# Fitting a minibinder to a barstar-domain protein

The target, a barstar (barnase inhibitor) domain-containing protein from Microbacterium: MSERQRRIWKSGVGGSRSRSGGVTSLAEPVHEGAGTAFVTLAGQRKEVAKARWNWNTELGLAVRVVRGRKMRVLAGVFNEFAAALQFPTYFGENKAAFDECIREADEFSRDAGLVVLLTEPDQILADEPVESLSWLIWTLEAAAVEWGMPIALGEWWDRPALPFHVVLAGDDPTIADSTSRWEAAGLSRPGTVDATGEISSL

The starting binder, an 82-residue helical miniprotein: MISKRRIRRFYIMVKIIQKYAGDPNYEEKAKERFEKMKMRFDLDEEDLETLKILKEKYSGKLDEEVIDFLIELLEEYLKENQ

The two are predicted to dock like this:
């Protein structure tokens, strides 16, 4: 066996962990404290569909849609994410299992990163106590930060840093309602993203 | 057989803590990270073995002092929760 180090991972990542400013694109990994795991996209159905197409075709991002109307309670969140992100069949449908599965990037190793596109975000966990939404925000932000850190142990399952972003999509009233409720649940004010994947801060 | 999920769990934590090398509040920040992990996972003896494997197998890639500190924190936690 060669002294094959996972050198490909190191060269692919570039080692830049950044001390520069925050993330400015869906194609860039999320850093702890950057506040860019969640962004909003204001648009009608056709504009959202165009953005999905552009992010996939121009940036190489996997885009997985989860539908807020299906996620008014926790069970819906587990089911919708498991289907969209292809969680393993033994997924236990609970918060701990969700947290384990959402941090797994193996299925996306050939993509440039992941976008979780949340439609109808005003409905997500709307039939749950606010603490459930707080848990989801925390869990997804932790996953984004973990995906943004390369794994470089010299193992066959090493991976580069991968972007992971959650996009809240909808028309202006939907975004305003969602942002208000999500901020009350602990979300830092999200920036905006456009069809090219460029992120604009507050 | 090494659990990839458990190795990833602690690898990420060690890498984050290593960024605080030289910070006079290093231990406080490391304890904050450990508290977050306790909130997310039911830590057990397998996690302690995972830290030992990280130290032994990956010592050239990870800061052993950080791993030793985490082992101490976990050993204390497991004793108090038996």
């Amino acid at each position: 066996m060669s002294e094959r180090q996972r050198r490909i991972w190191k060269s692919g990542v570039g080692g830049s962990r950044s001390r520069s400013g925050g993330v400015t694109s869906l194609a860039e990994p999320v850093h702890e404290g950057a506040g860019t795991a969640f962004v909003t996209l204001a648009g009608q159905r056709k504009e959202v569909a165009k953005a999905r197409w552009n992010w996939n075709t121009e940036l190489g991002l996997a885009v997985r849609v989860v539908r807020g109307r299906k996620m008014r309670v926790l069970a819906g969140v587990f089911n919708e994410f498991a289907a969209a992100l292809q969680f393993p069949t033994y997924f236990g449908e609970n918060k701990a299992a969700f947290d384990e599965c959402i941090r797994e990037a193996d299925e996306f190793s050939r993509d440039a990163g992941l976008v979780v596109l949340l439609t109808e975000p005003d409905q997500i966990l709307a039939d749950e106590p606010v603490e459930s939404l707080s848990w989801l925000i925390w869990t997804l932000e932790a996953a984004a930060v973990e995906w943004g850190m390369p794994i470089a142990l010299g193992e066959w399952w090493d991976r580069p840093a991968l972007p992971f972003h959650v996009v809240l999509a909808g028309d202006d009233p939907t975004i305003a309602d969602s942002t208000s409720r999500w901020e009350a649940a602990g979300l830092s004010r999200p920036g905006t993203v456009d069809a090219t994947g460029e992120i604009s801060s507050l | 057989m090494i659990s990839k999920r458990r190795i990833r769990r602690f690898y990420i934590m060690v890498k984050i803590i290593q960024k605080y090398a030289g910070d006079p509040n290093y231990e406080e920040k490391a304890k904050e990270r450990f508290e977050k992990m306790k909130m997310r996972f039911d830590l057990d003896e397998e996690d302690l073995e995972t830290l030992k494997i990280l130290k032994e197998k990956y010592s050239g890639k990870l800061d052993e002092e950080v791993i030793d500190f985490l082992i101490e924190l976990l050993e204390e936690y497991l004793k108090e929760n038996q």

The site combines charged target residues, including D99, E100, R103, E104 and D106, with the exposed W138 and a long loop running from M149 to R159. The binder lays its first helix across the charged patch and the loop, while its second helix reaches W138 and its third meets target L153 and E155.

All structures and binding changes here are computational predictions, not observations. Each step makes replacements in the binder and is compared with the current lead, the best design up to that point.

## The helices facing the target loop and W138

Q: What does Y11M/R40E/F41D do to the starting design?

A: It is predicted to impair binding severely, and no reliable complex emerges. In the first helix, Y11 lies against target I151 and L153 and hydrogen-bonds to the backbone of P150 and A152, which methionine cannot mimic. Binder R40 pairs with target D99, so acids at 40 and 41 may be repelled there. The blame cannot be divided, and the starting design stays.

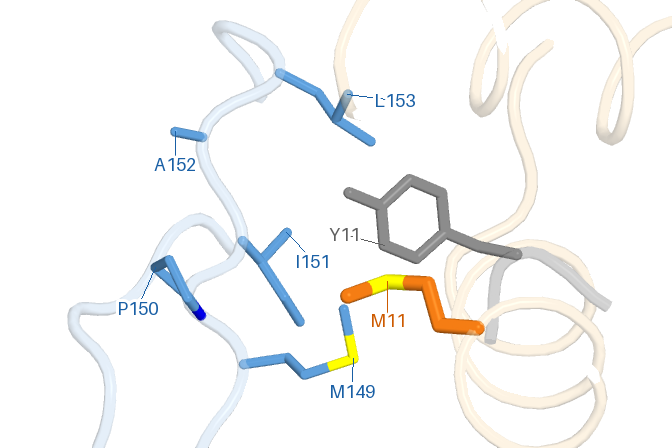
Y11M beside target M149 to L153, with the old side chain gray, the new one orange and target residues blue. These views use one predicted model apiece and draw its polar contacts as dashes; the text follows the consensus of the predictions, so the two can differ.

Q: How does I7G/I12V/Y58H fare?

A: This step is predicted to improve binding. Glycine at 7 gives up most of its contact with target W157, but binder I2 now packs there and makes a backbone hydrogen bond, while K4 reaches target W156. Perhaps the missing side chain lets the helix tip settle closer. V12 still touches target E146 and M149, and H58 preserves the tyrosine's packing and its hydrogen bond to target E155. No replacement earns sole credit, and all three enter the current lead.

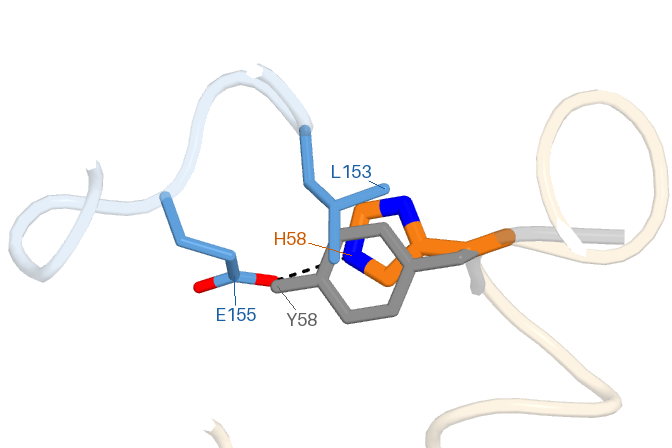
Y58H near target L153 and E155, with the old binder overlaid on the new pose.

Q: What comes of K38R, in the second helix?

A: Predicted binding is essentially unchanged. The charge is conserved and neither side chain holds a lasting contact with the target. The lead keeps K38.

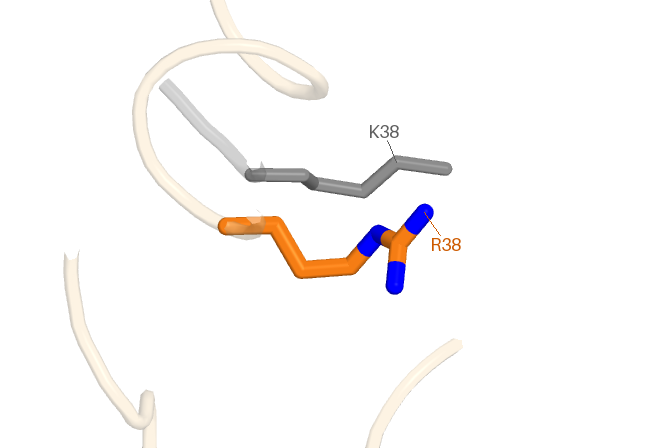
K38R, with no target residue near enough to draw.

Q: What happens with Y11E/E27I/R40H?

A: The trio is predicted to impair binding greatly, leaving no dependable pose, and is dropped. Binder E27 has no regular partner, but Y11E puts a charge where a ring covers the greasy target I151 and L153. R40H probably also gives up the salt bridge to target D99. As in the first step, positions 11 and 40 change together, so their effects remain entangled.

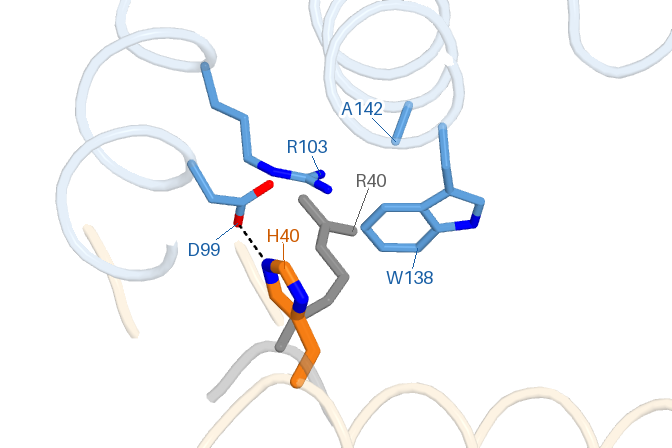
R40H among target D99, R103, W138 and A142.

## The binder's N-terminal end

Q: What is the effect of K4H/R5Q/P24L?

A: These replacements are predicted to impair binding, and none is kept. Binder K4 forms salt bridges with target E104 and D106, whereas histidine offers only a hydrogen bond to E104. Q5 merely grazes target E100, with which R5 pairs, and the binder shifts. Position 24 stays out of contact. Weaker charge pairing is a plausible cause.

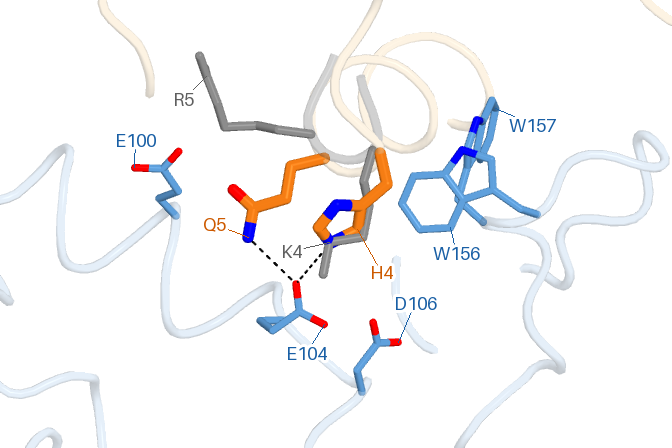
K4H and R5Q near target E100, E104, D106, W156 and W157.

Q: How does the lead respond to G7M/K36M/F69H?

A: The model predicts sharply impaired binding, so the lead stands. M7 and M36 do pack against target W157 and W138, respectively, but binder I2 loses its hold on W157 and H58 slips off target L153. Bulk at 7 may crowd the helix tip, although F69H, which has no target partner, could instead disturb the binder's fold.

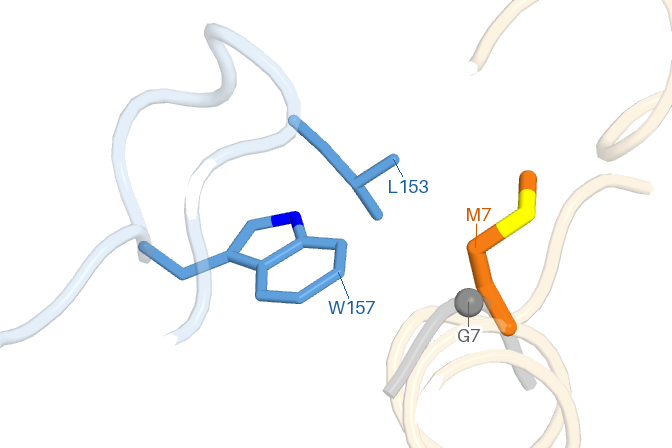
G7M beside target L153 and W157.

Q: What about K4W by itself?

A: It is predicted to impair binding heavily and is discarded. Tryptophan still lies against target W156 and W157, but cannot form the salt bridges to E104 and D106. The I2 backbone hydrogen bond and R40's contact with target W138 also disappear. This single replacement suggests why lysine fits: its carbon chain rests on the rings while its charged tip reaches the acids.

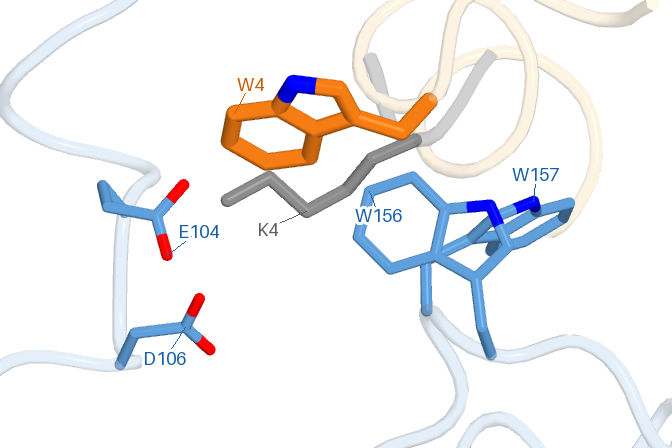
K4W among target E104, D106, W156 and W157.

Q: Where does K4V/G22L/L54H leave the design?

A: Binding is predicted to be badly impaired, with no trustworthy complex, so the lead is unchanged. Valine has neither the reach nor the charge to pair with target E104 and D106, consistent with the other replacements of K4. Binder G22 and L54 only brush the target, but changing them might strain the fold.

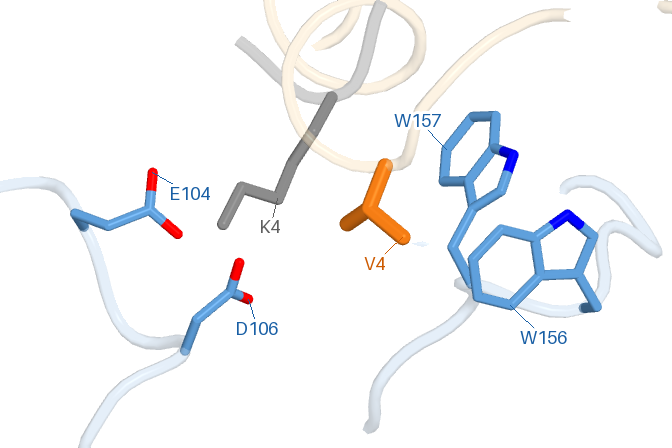
K4V near target E104, D106, W156 and W157.

## The third helix and the rim of the interface

Q: What follows from A21S/H58V/L62M?

A: The set is predicted to impair binding markedly and is left behind. V58 still touches target L153 but cannot hydrogen-bond to E155. Binder positions 61 and 62 both come away from L153, the pose moves, and Y11 loses its bond to the target backbone. A21 had only faint contacts to lose, so a loosened grip on the loop seems the likelier explanation.

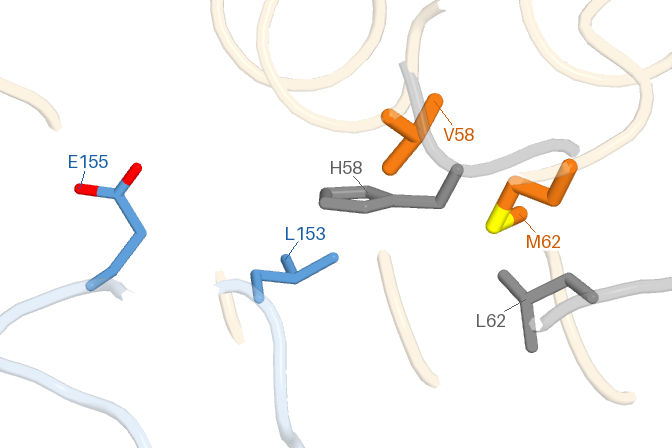
H58V and L62M beside target L153 and E155.

Q: What does Y20L, late in the first helix, do?

A: It has little effect on predicted binding. Tyrosine has no consistent partner in this lead, and leucine just skims target W9. Y20 is retained.

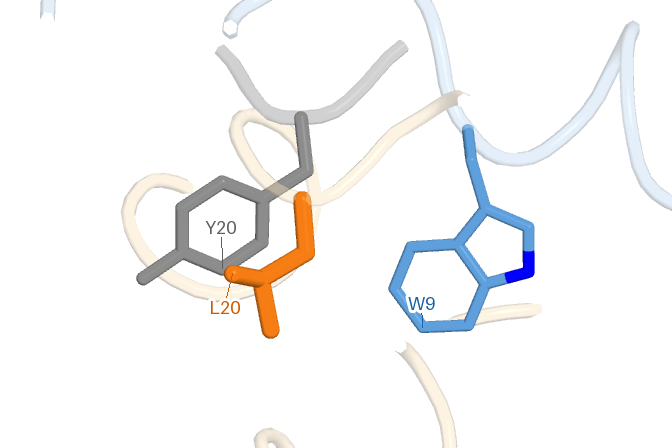
Y20L near target W9.

Q: And D63N, in the loop after the third helix?

A: Predicted binding stays about level. Unlike the aspartate, N63 hydrogen-bonds to target S11 and the backbone of V13, and packs against V13. The contacts do not explain why this brings no gain, and the lead keeps D63.

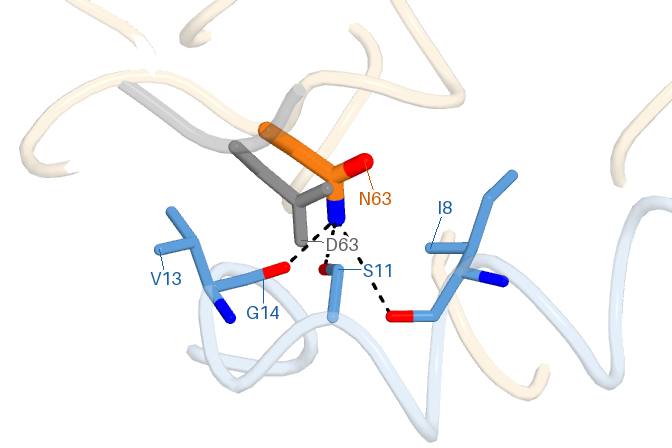
D63N beside target I8, S11, V13 and G14.

Q: How does I16F/H58I/E65Q turn out?

A: A large impairment of binding is predicted, and the model finds no convincing pose, so nothing carries forward. Isoleucine at 58, like valine, cannot hydrogen-bond to target E155. Phenylalanine may also be too large where binder I16 meets target M149, while E65 is only marginally involved. Without a pose, these remain guesses.

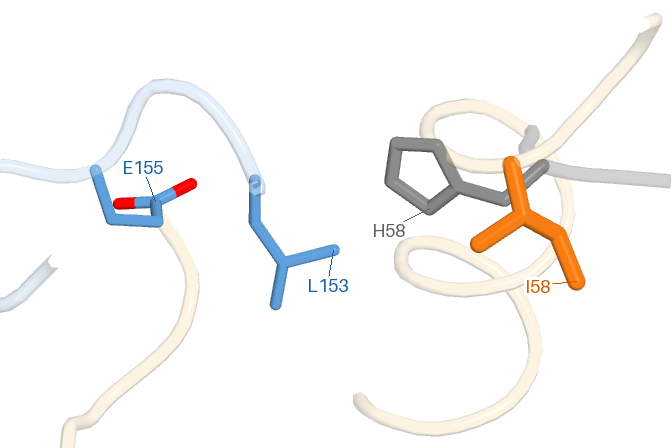
H58I near target L153 and E155.

Q: What is the result of F69M, in the fourth helix?

A: Binding is predicted to stay much the same, and F69 remains. Neither residue engages the target persistently, and methionine preserves the position's hydrophobic character.

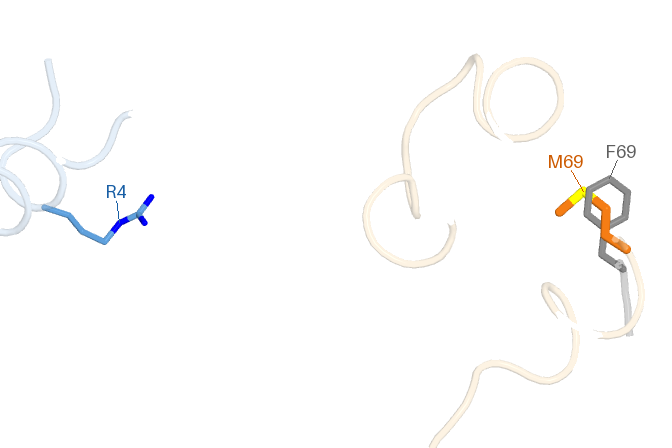
F69M with target R4.

## The surface around target R103 and W138

Q: What does K19R/E27G/R40I bring?

A: It makes no clear difference to predicted binding and is not adopted. Binder positions 19 and 27 have little or no contact. I40 touches target D99 and W138 without the arginine's salt bridge, but also without placing a positive charge near target R103, and these effects may cancel. Arginine at 40 thus looks dispensable, which casts more suspicion on the loss of Y11 in the earlier steps.

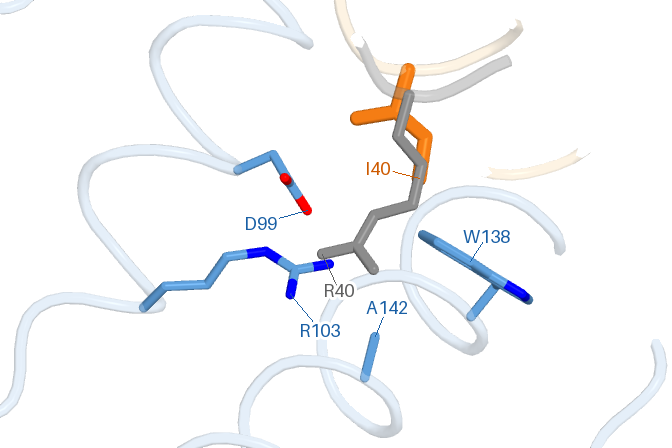
R40I among target D99, R103, W138 and A142.

Q: What happens with R5S/R40F/I53F?

A: Together they are predicted to improve binding, and they define the new lead. S5 trades a salt bridge with target E100 for a hydrogen bond to R103. F40 packs on target W135 and W138, and F53 adds contact with target E155. The pose shifts, shedding the hydrogen bonds from I2 to target W157 and from Y11 to P150. Aromatic packing and less positive charge near R103 may outweigh those losses, though no replacement is isolated.

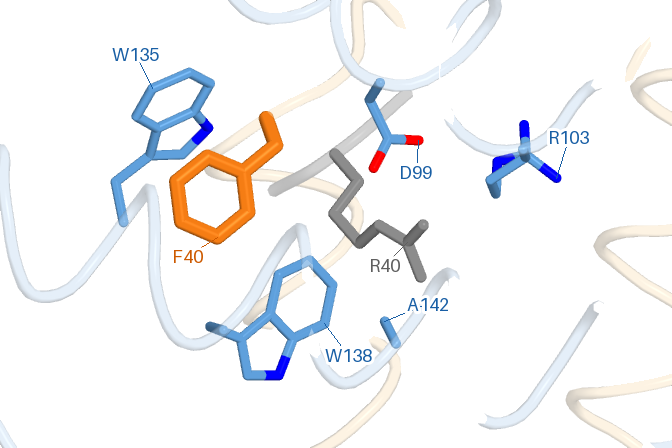
R40F among target D99, R103, W135, W138 and A142.

Q: What does F41V do, just past the second helix?

A: It is predicted to improve binding substantially and joins the current lead. F41 rests against target D99, a poor partner for a nonpolar ring, whereas V41 packs on target W138. Binder M37 now reaches W138 too, and F40 extends to target S134, although L54 leaves target W157. The gain belongs to this one replacement, probably because a smaller side chain lets a hydrophobic cluster close around the tryptophan.

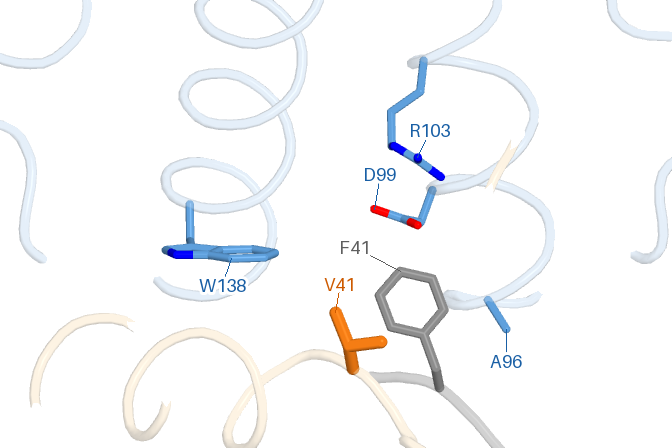
F41V near target A96, D99, R103 and W138.

Q: How does R9L/F40A/K61E compare?

A: It is predicted to impair binding, so the lead holds. A40 touches target D99 instead of the tryptophans, and binder M37 and V41 also leave W138. L9 removes a like charge near target R103 but forfeits a salt bridge to D99, and E61 loses the lysine's hydrogen bond to the backbone of target A152. Any of these losses could contribute.

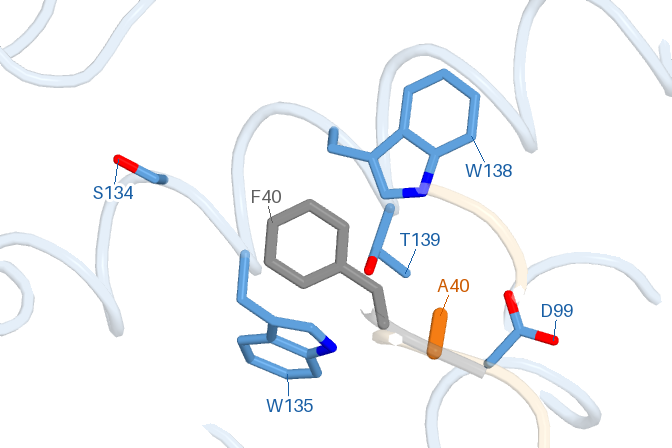
F40A among target D99, S134, W135, W138 and T139.

Q: What is the outcome of S5R/F40V/H58F?

A: The prediction is strongly impaired binding, and the set is rejected. R5 gains a salt bridge to target E146 but brings positive charge up to R103, where serine made a hydrogen bond. With V40, as with alanine, the cluster on target W138 comes apart. F58 keeps the histidine's packing but lacks its hydrogen bond to target E155. The binder shifts, and fresh contacts elsewhere apparently fail to compensate.

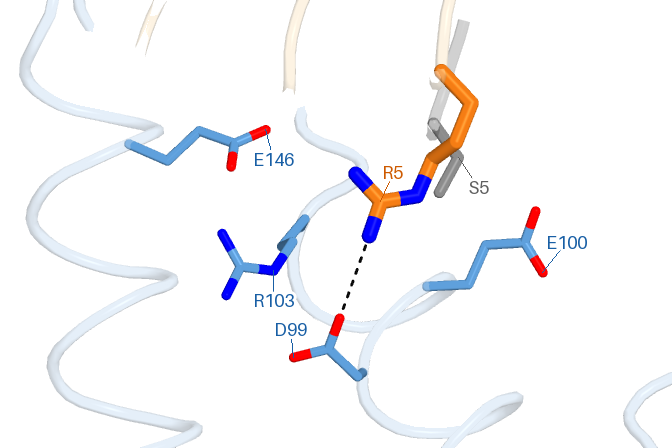
S5R near target D99, E100, R103 and E146.

## What the target asks of a binder

The best design overall carries R5S/I7G/I12V/R40F/F41V/I53F/Y58H. It has a confidently modelled interface and is predicted to bind far better than the starting design.

Its sequence: MISKSRGRRFYVMVKIIQKYAGDPNYEEKAKERFEKMKMFVDLDEEDLETLKFLKEKHSGKLDEEVIDFLIELLEEYLKENQ

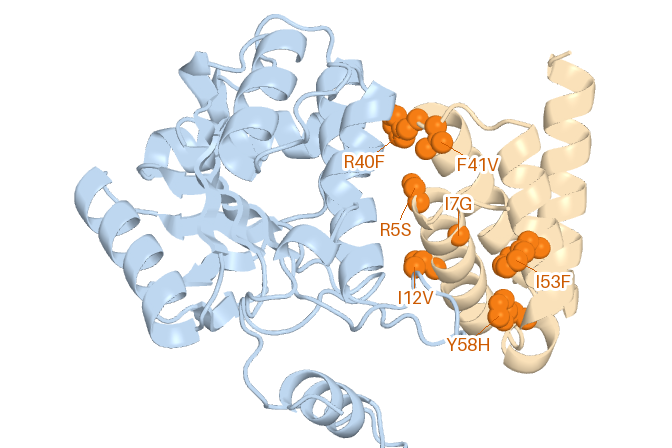
The whole final complex, with the target pale blue, the binder pale orange and side chains that differ from the start as orange spheres.

The predictions favor a long, positive side chain at binder position 4, pairing with target E104 and D106 while lying on W156 and W157. Binder R8 engages the same acids. Around target W138, they favor an aromatic residue at 40 and a compact hydrophobic one at 41, supported by M37. The evidence is cleanest for K4 and V41, where single replacements isolate the effect.

Grouped replacements suggest further preferences: a small polar residue at 5 facing target R103, little bulk at 7, and tyrosine at 11 over target I151 and L153. At 58, they point to a ring that can hydrogen-bond to target E155, as histidine and tyrosine do.

The predictions argue against removing the charge at 4, shrinking F40, putting a purely nonpolar residue at 58, or placing acids at 11, 40 and 41. The replacements tried alone at 20, 38, 63 and 69 offer no predicted gain, even where they add contacts.